Q: What is the target, and where does the antibody sit on it? These are the sequences.
Target: MSMILVVDDDPTVRMIAAEILTTAGHQVIEAADGDEALTLVAANAFDLVVLDMLMPNKDGLETIVELRRARPQIRILAISSGGRMDASQLLRMALVFGADETMAKPLRSEAFSEAVSRLLSRAGVEPDPKSVAAELSAAPGVRGRSF
Starting antibody, heavy chain then light chain: VH: EVQLVQSGAEVKKPGASVKVSCKASGYRIRLSIMYWVRQAPGQGLEWIGEIFRVIDVTNFNEKFKSRATLTVDTSTSTAYLELSSLRSEDTAVYYCARGSGFRYWGQGTLVTVSS VL: DIQMTQSPSSLSASVGDRVTITCKASQNINSKLAWFQQKPGKAPKGLIRSASTLQSGVPSRFSGSGSGTDFTLTISSLQPEDFATYYCQQDKSSPLTFGQGTKVEIK

This is the structural model for those sequences.
Amino acid sequence: MSMILVVDDDPTVRMIAAEILTTAGHQVIEAADGDEALTLVAANAFDLVVLDMLMPNKDGLETIVELRRARPQIRILAISSGGRMDASQLLRMALVFGADETMAKPLRSEAFSEAVSRLLSRAGVEPDPKSVAAELSAAPGVRGRSF
Amino acid sequence: EVQLVQSGAEVKKPGASVKVSCKASGYRIRLSIMYWVRQAPGQGLEWIGEIFRVIDVTNFNEKFKSRATLTVDTSTSTAYLELSSLRSEDTAVYYCARGSGFRYWGQGTLVTVSS
Amino acid sequence: DIQMTQSPSSLSASVGDRVTITCKASQNINSKLAWFQQKPGKAPKGLIRSASTLQSGVPSRFSGSGSGTDFTLTISSLQPEDFATYYCQQDKSSPLTFGQGTKVEIK
């Protein structure tokens, strides 16, 4: 059982996400934008934030930056349908700014539950150095640096 | 506190260009979408386009795409709309607005195009 | 393009009246609809986002409802400061489009 914050300006998305997570035995608090989310995070200990990238008042990227400054250990699942913006570009930038995983909307129950379980079980886990080294050695310039 | 302060009114002749500025404070301008909207006298609102500097995305209403340029100068926290090949139909108040949901708006810049 | 049609284009009302403005989208926009208030000579002011979410600082007499193609803005008890023009706007797809506006005038 974990405390999860769901941040999305779409009340239908919040309701669907909350239903899935509550059925899995988690406590869920909802926020409609990044400002509300940061207020709640200042007052509560959350294990995971599910965060929409395009929101009024404070966008998801700015929210990720402030979450990482305020709560370095919090897990962040960034979500986006993209709409007018390319979802893949937004979600890539979410990872650059410190999201732990990304997922495109619409949220599918089994994939969403699995991602949440994975993030909650990995809290505080650093990247595997062996995995990173393997990806770097596939690039020509990185291959020249022997360890 | 988020504030958007726009440049002053402009009078232009047909065929000229105009560059409207929007100085942002109270947030990181490159991490939020900046929208541009205009309103002709006595008319409704028309979306011109948007810029999201951090991912280098600019989207335009097709109507303006060939004549409009959107930029952001992060060092001065200022967004710019440049509109070229002006016509009398371009006479309007031009607004910048911030973020999804358009909560914060600049005060508007009147651009008058007359011969 | 998604066309947004507001009804009525204008109305006259008295302080204390319940006012209802409708907005119809030419295609399904889910809940990607916002409402704005504009007074003469001023920039628009956001009232409602995502069809029904009240913007911070907006009085509770304002409410929004609907999804899909049919949306409603309601002012439960009209106040003197509410005489203005109201716009709906979709942000589902480009180009972003606004309704033509509904002017609310004192009777």

A: The target is a response regulatory domain-containing protein from Alphaproteobacteria, possibly one domain of a longer chain. Domains of this family typically act as switches, turned on by phosphorylation of an aspartate. The site combines an acidic patch (Asp9, Asp10, Asp33, Asp35), a loop from Leu54 to Asp59, the neighbours Arg84 and Met85, and a greasy helical surface with Leu61, Val65, Leu90, Met93 and Phe97. Every pose and every verdict here comes from computed models; nothing has been measured at the bench. Residues are numbered straight along each chain, not by an antibody scheme.

In the starting model, heavy Leu31 rests on the target's Glu62 and Phe97, heavy Glu50 and Arg98 form salt bridges with Arg84 and Glu62, and light Arg49 pairs with Asp33.

Q: The first candidate makes four heavy swaps: L31F in CDR-H1, N59Y in CDR-H2, and R98G and S100R in CDR-H3. What do they do to affinity for the target?

A: They lower it, by prediction, so the start remains the incumbent. Asn59 hydrogen-bonds to the backbone of target Arg84, Arg98 pairs with Glu62, and Ser100 touches Met55 and Pro56. None of the replacements is placed reliably. Gly98 has no charge to offer Glu62, which may be part of the loss, but the four swaps can't be separated.

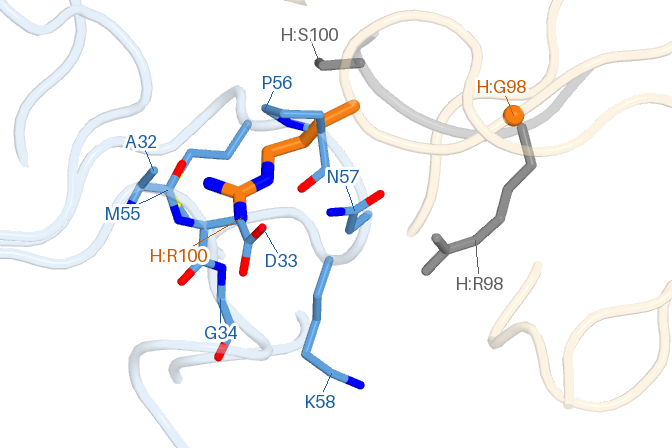
Heavy S100R and R98G near target Met55, Pro56, Asn57 and Lys58, with the old side chains gray, the new ones orange and the target blue; the variant is laid onto the earlier pose. Throughout, dashed lines are the polar contacts of just the one model drawn; the text counts only contacts that most of the models share.

Q: Next, heavy L31N in CDR-H1 with light L96M in CDR-L3. Does this candidate bind more tightly than the incumbent?

A: No, less tightly, according to the models. Heavy Leu31 covers Glu62 and Phe97, while light Leu96 lies against Arg84. Neither new residue has a dependable position. Polar Asn is probably a poor match for Phe97, though L96M may share the blame.

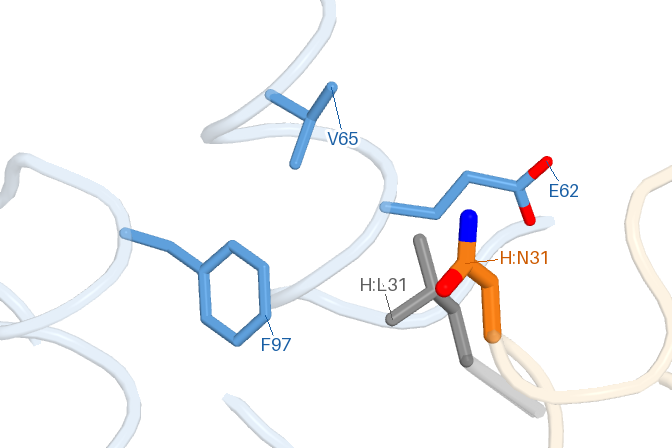
Heavy L31N near target Glu62, Val65 and Phe97, with the variant laid onto the earlier pose.

Q: Claim: heavy R30F in CDR-H1 plus heavy F102L in CDR-H3 makes a better binder than the incumbent. Agree or disagree?

A: Agree; it is predicted to bind better, and both swaps carry forward. The contacts don't really explain why. Residue 30 only grazes Phe97 before and after, and residue 102 has no lasting contact either way. Elsewhere, the backbone of heavy Ile55 gains a hydrogen bond to Gln89 and light Gln55 gains one to Asn57, while heavy Ser32 loses its bond to Asp59.

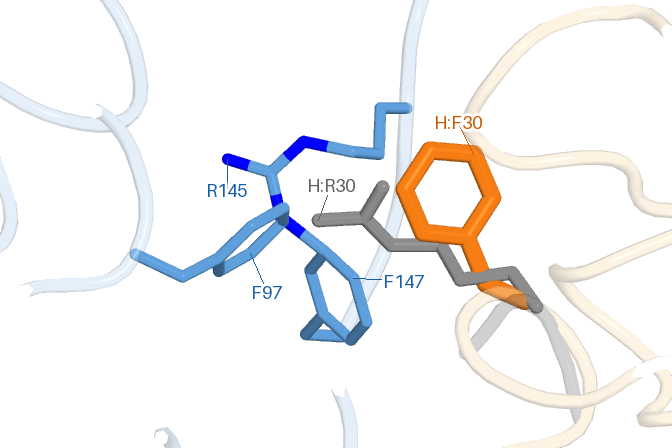
Heavy R30F near target Phe97, Arg145 and Phe147, with the old binder laid onto the new pose.

Q: Sort this one into stronger binder, weaker binder or no change: heavy S100A and G101W in CDR-H3, light T53I in CDR-L2 and light S93E in CDR-L3.

A: Weaker binder, the models say, so the incumbent stays. Ser100 hydrogen-bonds to Asp59 and to the backbone of Met55; Ala100 has no hydroxyl to do either, a likely cost. Trp101 leaves the loop's edge for Asp9, and Ile53 and Glu93 add only glancing contact. The pose also shifts: light Asp91 gains a salt bridge with Arg84, but heavy Tyr35 loses its hydrogen bond there. Blame can't be assigned to one swap.

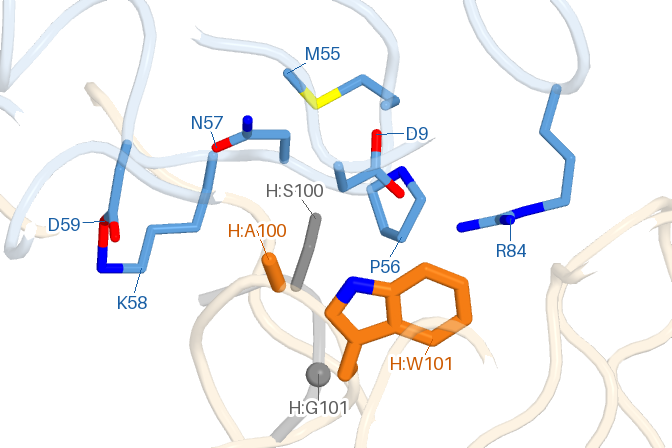
Heavy S100A and G101W near target Asp9, Met55, Pro56, Asn57 and Asp59.

Q: Is heavy L31F, paired with light D91G in CDR-L3, favourable or unfavourable for binding?

A: Unfavourable, by prediction. Phe31 actually reaches more of the greasy surface, adding Leu61, Val65 and Leu136 to Glu62 and Phe97. On the light chain, the backbone hydrogen bond from residue 91 to Arg84 disappears. Gly91 also brings no negative charge near that arginine, which may outweigh the gain, though the pair isn't tested apart.

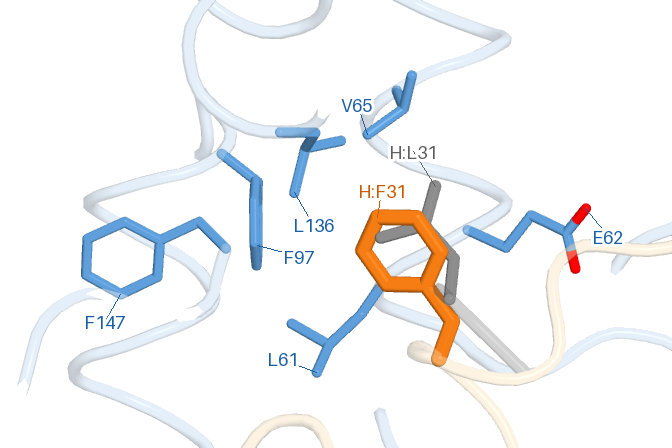
Heavy L31F near target Leu61, Glu62, Val65, Phe97 and Leu136.

Q: Four heavy swaps now: Y35R in CDR-H1, F52T in CDR-H2, and R98Q and G99I in CDR-H3. Do they leave the binder better or worse than the incumbent?

A: Much worse, in the predictions. Tyr35 hydrogen-bonds to Arg84, Phe52 covers Leu61, Met85 and Leu90, and Arg98 pairs with Glu62. The new side chains can't be placed with confidence. Arg35 would probably set positive charge near positive Arg84, but any of the four could be responsible.

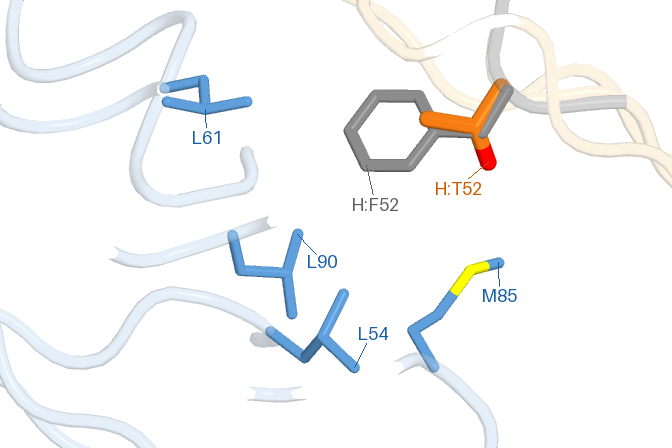
Heavy F52T near target Leu54, Leu61, Met85 and Leu90, with the variant laid onto the earlier pose.

Q: What does heavy R28L in CDR-H1, with light Q55L in CDR-L2, do to affinity?

A: It leaves it about unchanged, as modelled, and the swaps are not kept. Arg28 touches Phe147 but sits close to Arg69, a like charge; Leu28 only brushes Glu62. Leu55 gives up a hydrogen bond to Asn57, while light Arg49 gains one to the backbone of Ala32. Relief from the like charge may offset some of the loss.

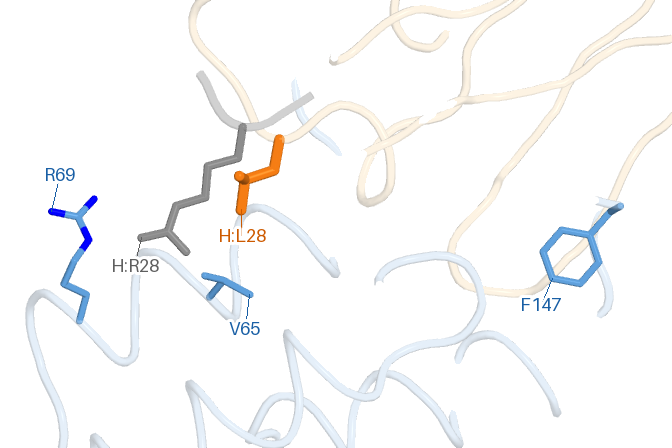
Heavy R28L near target Val65, Arg69 and Phe147.

Q: Does the candidate with heavy L31N and heavy F52H bind more tightly than the incumbent?

A: No, far less tightly, by prediction. Leu31 and Phe52 together cover Glu62, Phe97, Leu61, Met85 and Leu90, and neither replacement settles into a trustworthy position. Both swaps put more polar side chains against a greasy surface, a plausible reason for the fall, but their shares are unknown.

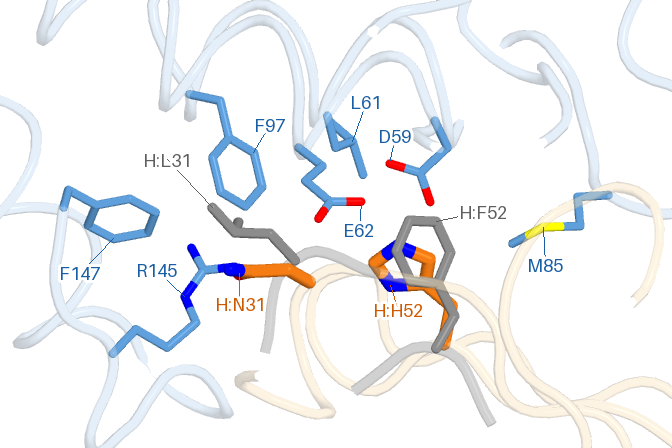
Heavy L31N and F52H near target Leu61, Glu62, Met85 and Phe97.

Q: Claim: heavy F30Y with heavy L31W, both in CDR-H1, beats the incumbent. Agree or disagree?

A: Disagree; predicted binding is about equal, and the incumbent stays. Trp31 spreads over Leu61, Glu62, Val65 and Phe97, while Tyr30 loses the slight touch on Phe97. The pose moves: heavy Arg28 gains salt bridges with Glu62 and Glu66, but Tyr35 loses its hydrogen bond to Arg84. These gains and losses may simply cancel.

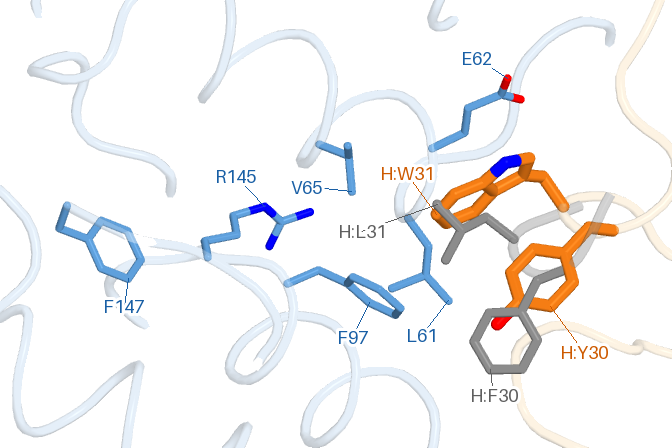
Heavy L31W and F30Y near target Leu61, Glu62, Val65 and Phe97.

Q: Stronger, weaker or no change: heavy F30Y, F52V in CDR-H2 and S100T in CDR-H3, with light S93G in CDR-L3?

A: Much weaker, the models predict. Phe52 lies on Leu61, Met85 and Leu90, and Ser100 hydrogen-bonds to Asp59 and the Met55 backbone. Residues 30 and 93 make only light contact to begin with. No replacement is confidently placed. Val52 is smaller than Phe and probably covers less, though the bundle hides each swap's effect.

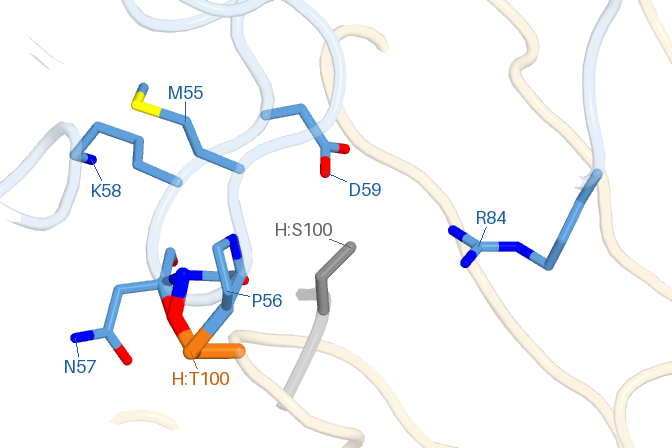
Heavy S100T near target Met55, Pro56, Asn57, Lys58 and Asp59.

Q: Is heavy R53S in CDR-H2, with light L96F in CDR-L3, favourable or unfavourable?

A: Strongly unfavourable, by prediction. Arg53 has no lasting contact to lose, and light Leu96 rests on Arg84. Neither new residue is placed reliably, and the known contacts don't explain so large a drop.

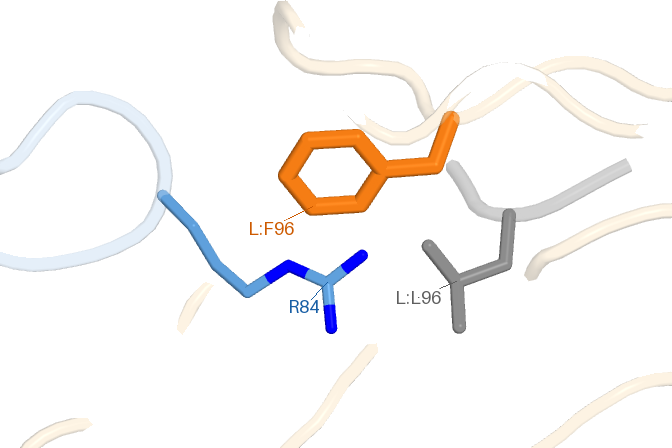
Light L96F near target Arg84.

Q: Heavy F52Y in CDR-H2 and heavy G99N in CDR-H3: better or worse than the incumbent?

A: Far better, as predicted, and both swaps join the incumbent. Tyr52 keeps Phe52's contacts with Leu61, Met85 and Leu90 and adds a hydrogen bond to Asp59. Asn99 replaces a glancing touch on Asp59 with a hydrogen bond to the Met55 backbone and contact with Pro56. Both swaps add polar groups without giving up greasy cover, a likely advantage, but their shares aren't separated.

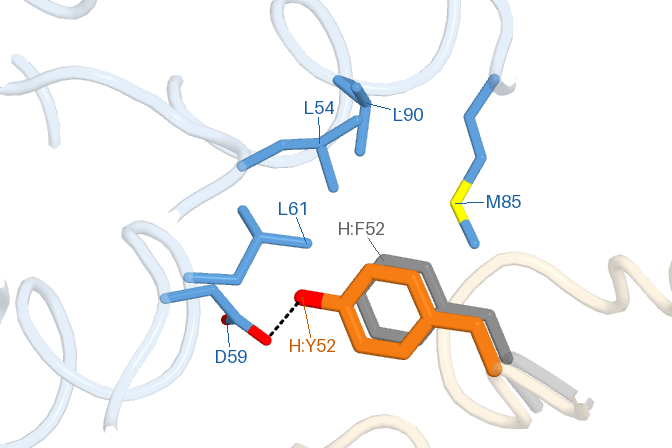
Heavy F52Y near target Leu54, Asp59, Leu61, Met85 and Leu90.

Q: What do heavy L31I, I55V and N59G, with light S50L in CDR-L2, do to affinity?

A: They lower it sharply, in the models. Ile31 keeps Leu31's contacts with Glu62, Val65 and Phe97. Val55 keeps Met93 but loses Gln89 and Leu90, Gly59 loses the hydrogen bond to the Arg84 backbone, and Leu50 trades a hydrogen bond to Asp9's backbone for plain contact. The pose shifts too. Gly59 has no side chain to bond with, one probable cost among several.

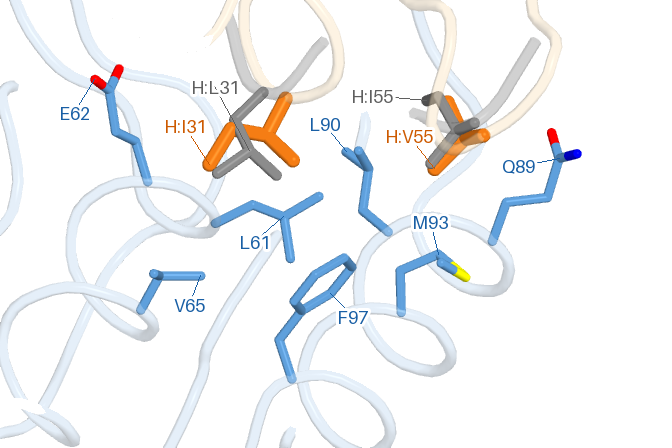
Heavy L31I and I55V near target Glu62, Val65, Gln89, Leu90, Met93 and Phe97.

Q: Does the candidate with heavy I33H in CDR-H1 and light S31Y in CDR-L1, S93G and P95S in CDR-L3 bind more tightly than the incumbent?

A: Yes, more tightly, by prediction, and all four swaps are kept. His33 still touches Met85 and gains a hydrogen bond to Asp59. Light Tyr31 extends from Pro11 to Asp9 and Asp10, with a hydrogen bond to Asp9. Gly93 gains a backbone hydrogen bond to Arg84; Ser95 only grazes it. Heavy Tyr52 loses its bond to Asp59. New polar partners for the acidic residues may help, but no swap is isolated.

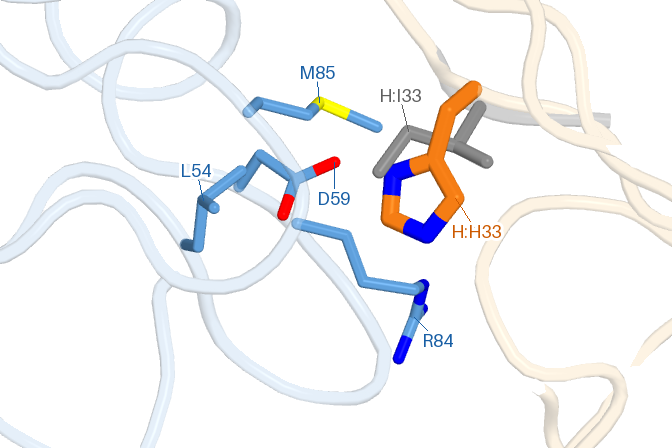
Heavy I33H near target Leu54, Asp59, Arg84 and Met85.

Q: Claim: heavy Y27V in CDR-H1, E50K in CDR-H2 and N99S in CDR-H3, with light S95G, improve on the incumbent. Agree or disagree?

A: Disagree; predicted binding is far worse. Glu50 has a salt bridge with Arg84, and Lys50 replaces it with a like charge, a likely source of harm. Ser99 keeps a hydrogen bond to the Asn57 backbone but loses those to Asp59 and the Met55 backbone. Residues 27 and 95 matter little by contact. The swaps still come as a set.

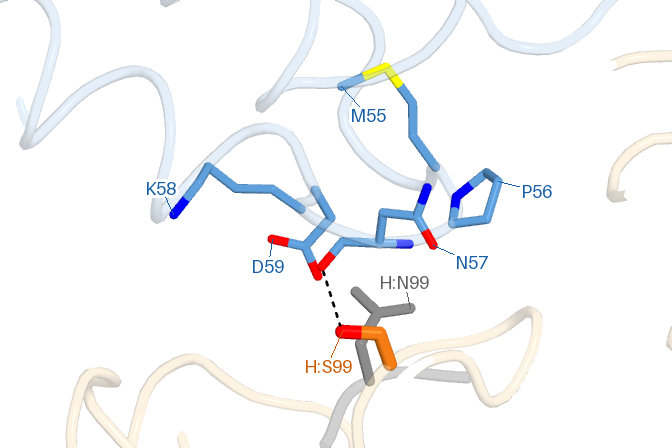
Heavy N99S near target Met55, Pro56, Asn57 and Asp59.

Q: Stronger, weaker or no change: light D91Y and G93W, both in CDR-L3?

A: Weaker binder, the models suggest. Asp91's salt bridge and Gly93's backbone hydrogen bond, both to Arg84, give way to loose contact. Tyr91 carries no negative charge to answer the arginine, which probably hurts, though Trp93 changes alongside it.

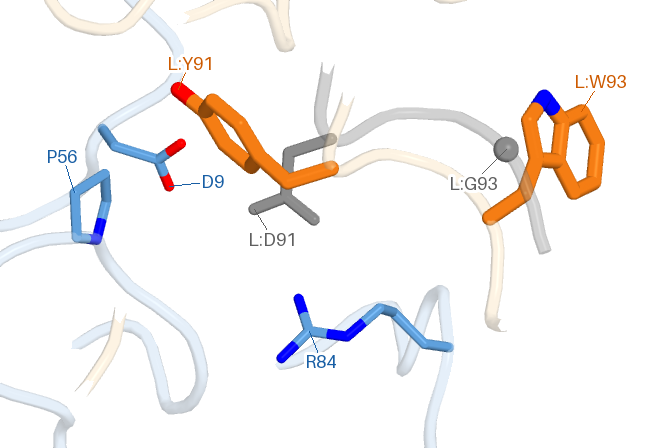
Light D91Y and G93W near target Asp9, Pro56 and Arg84.

Q: Are heavy Y52N and R98K, with light S50K and S95A, favourable or unfavourable?

A: Very unfavourable, by prediction, so the incumbent holds. Tyr52 rests on Asp59 and Met85, and Arg98 pairs with Glu62; light residues 50 and 95 make only slight contact. None of the new side chains is confidently placed. Asn52 lacks the ring that covers Met85, a possible cause, and Lys98's retained positive charge doesn't rescue the set.

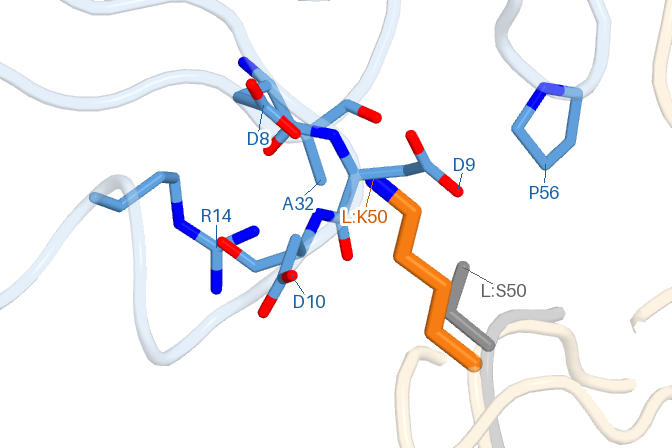
Light S50K near target Asp9, Asp10, Ala32 and Pro56, with the variant laid onto the earlier pose.

Q: Which design is the overall best, then?

A: The one that adds heavy I33H and light S31Y, S93G and P95S to heavy R30F, F102L, F52Y and G99N. It is predicted to bind far better than the start, and its modelled interface is confident.
Final antibody, heavy chain then light chain: VH: EVQLVQSGAEVKKPGASVKVSCKASGYRIFLSHMYWVRQAPGQGLEWIGEIYRVIDVTNFNEKFKSRATLTVDTSTSTAYLELSSLRSEDTAVYYCARNSGLRYWGQGTLVTVSS VL: DIQMTQSPSSLSASVGDRVTITCKASQNINYKLAWFQQKPGKAPKGLIRSASTLQSGVPSRFSGSGSGTDFTLTISSLQPEDFATYYCQQDKGSSLTFGQGTKVEIK

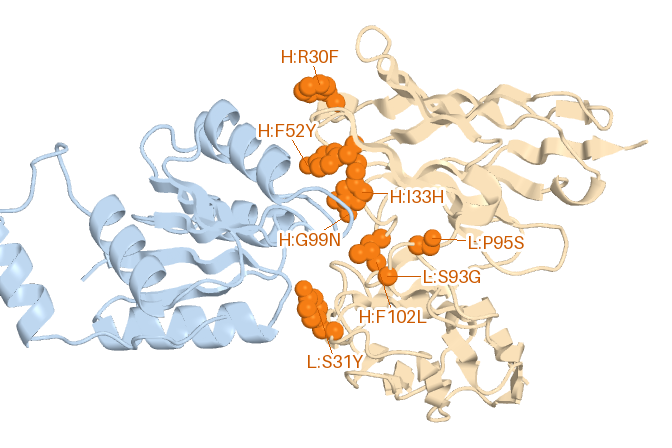
The whole final complex, with the target pale blue, the binder pale orange and the side chains that differ from the start shown as orange spheres.

Q: What does this target want from a binder?

A: The predictions favor a greasy side chain at heavy 31, facing Glu62, Val65 and Phe97. Leu stays, Trp looks about equal, and both candidates with Asn fall. Heavy 52 favors a large ring, Tyr or Phe; Thr, Val, His and Asn all appear in losing sets. Heavy Ile55 suits the greasy patch around Leu90 and Met93.

Around Arg84, they favor acids at heavy 50 and light 91, and avoiding added positive charge. Heavy Asn59 also looks worth keeping for its bond to the Arg84 backbone. Heavy Arg98 faces Glu62, and sets with Gly, Gln or Lys there all lose. Along the loop from Met55 to Asp59, small polar side chains fit: Asn at heavy 99 and Ser at heavy 100. His at heavy 33 and Tyr at light 31 give Asp59 and Asp9 polar partners. Light Leu96 is best left alone, though its contacts don't say why.

Most of these swaps are tested in company, so each lesson is a lead for single-swap tests, not a settled rule.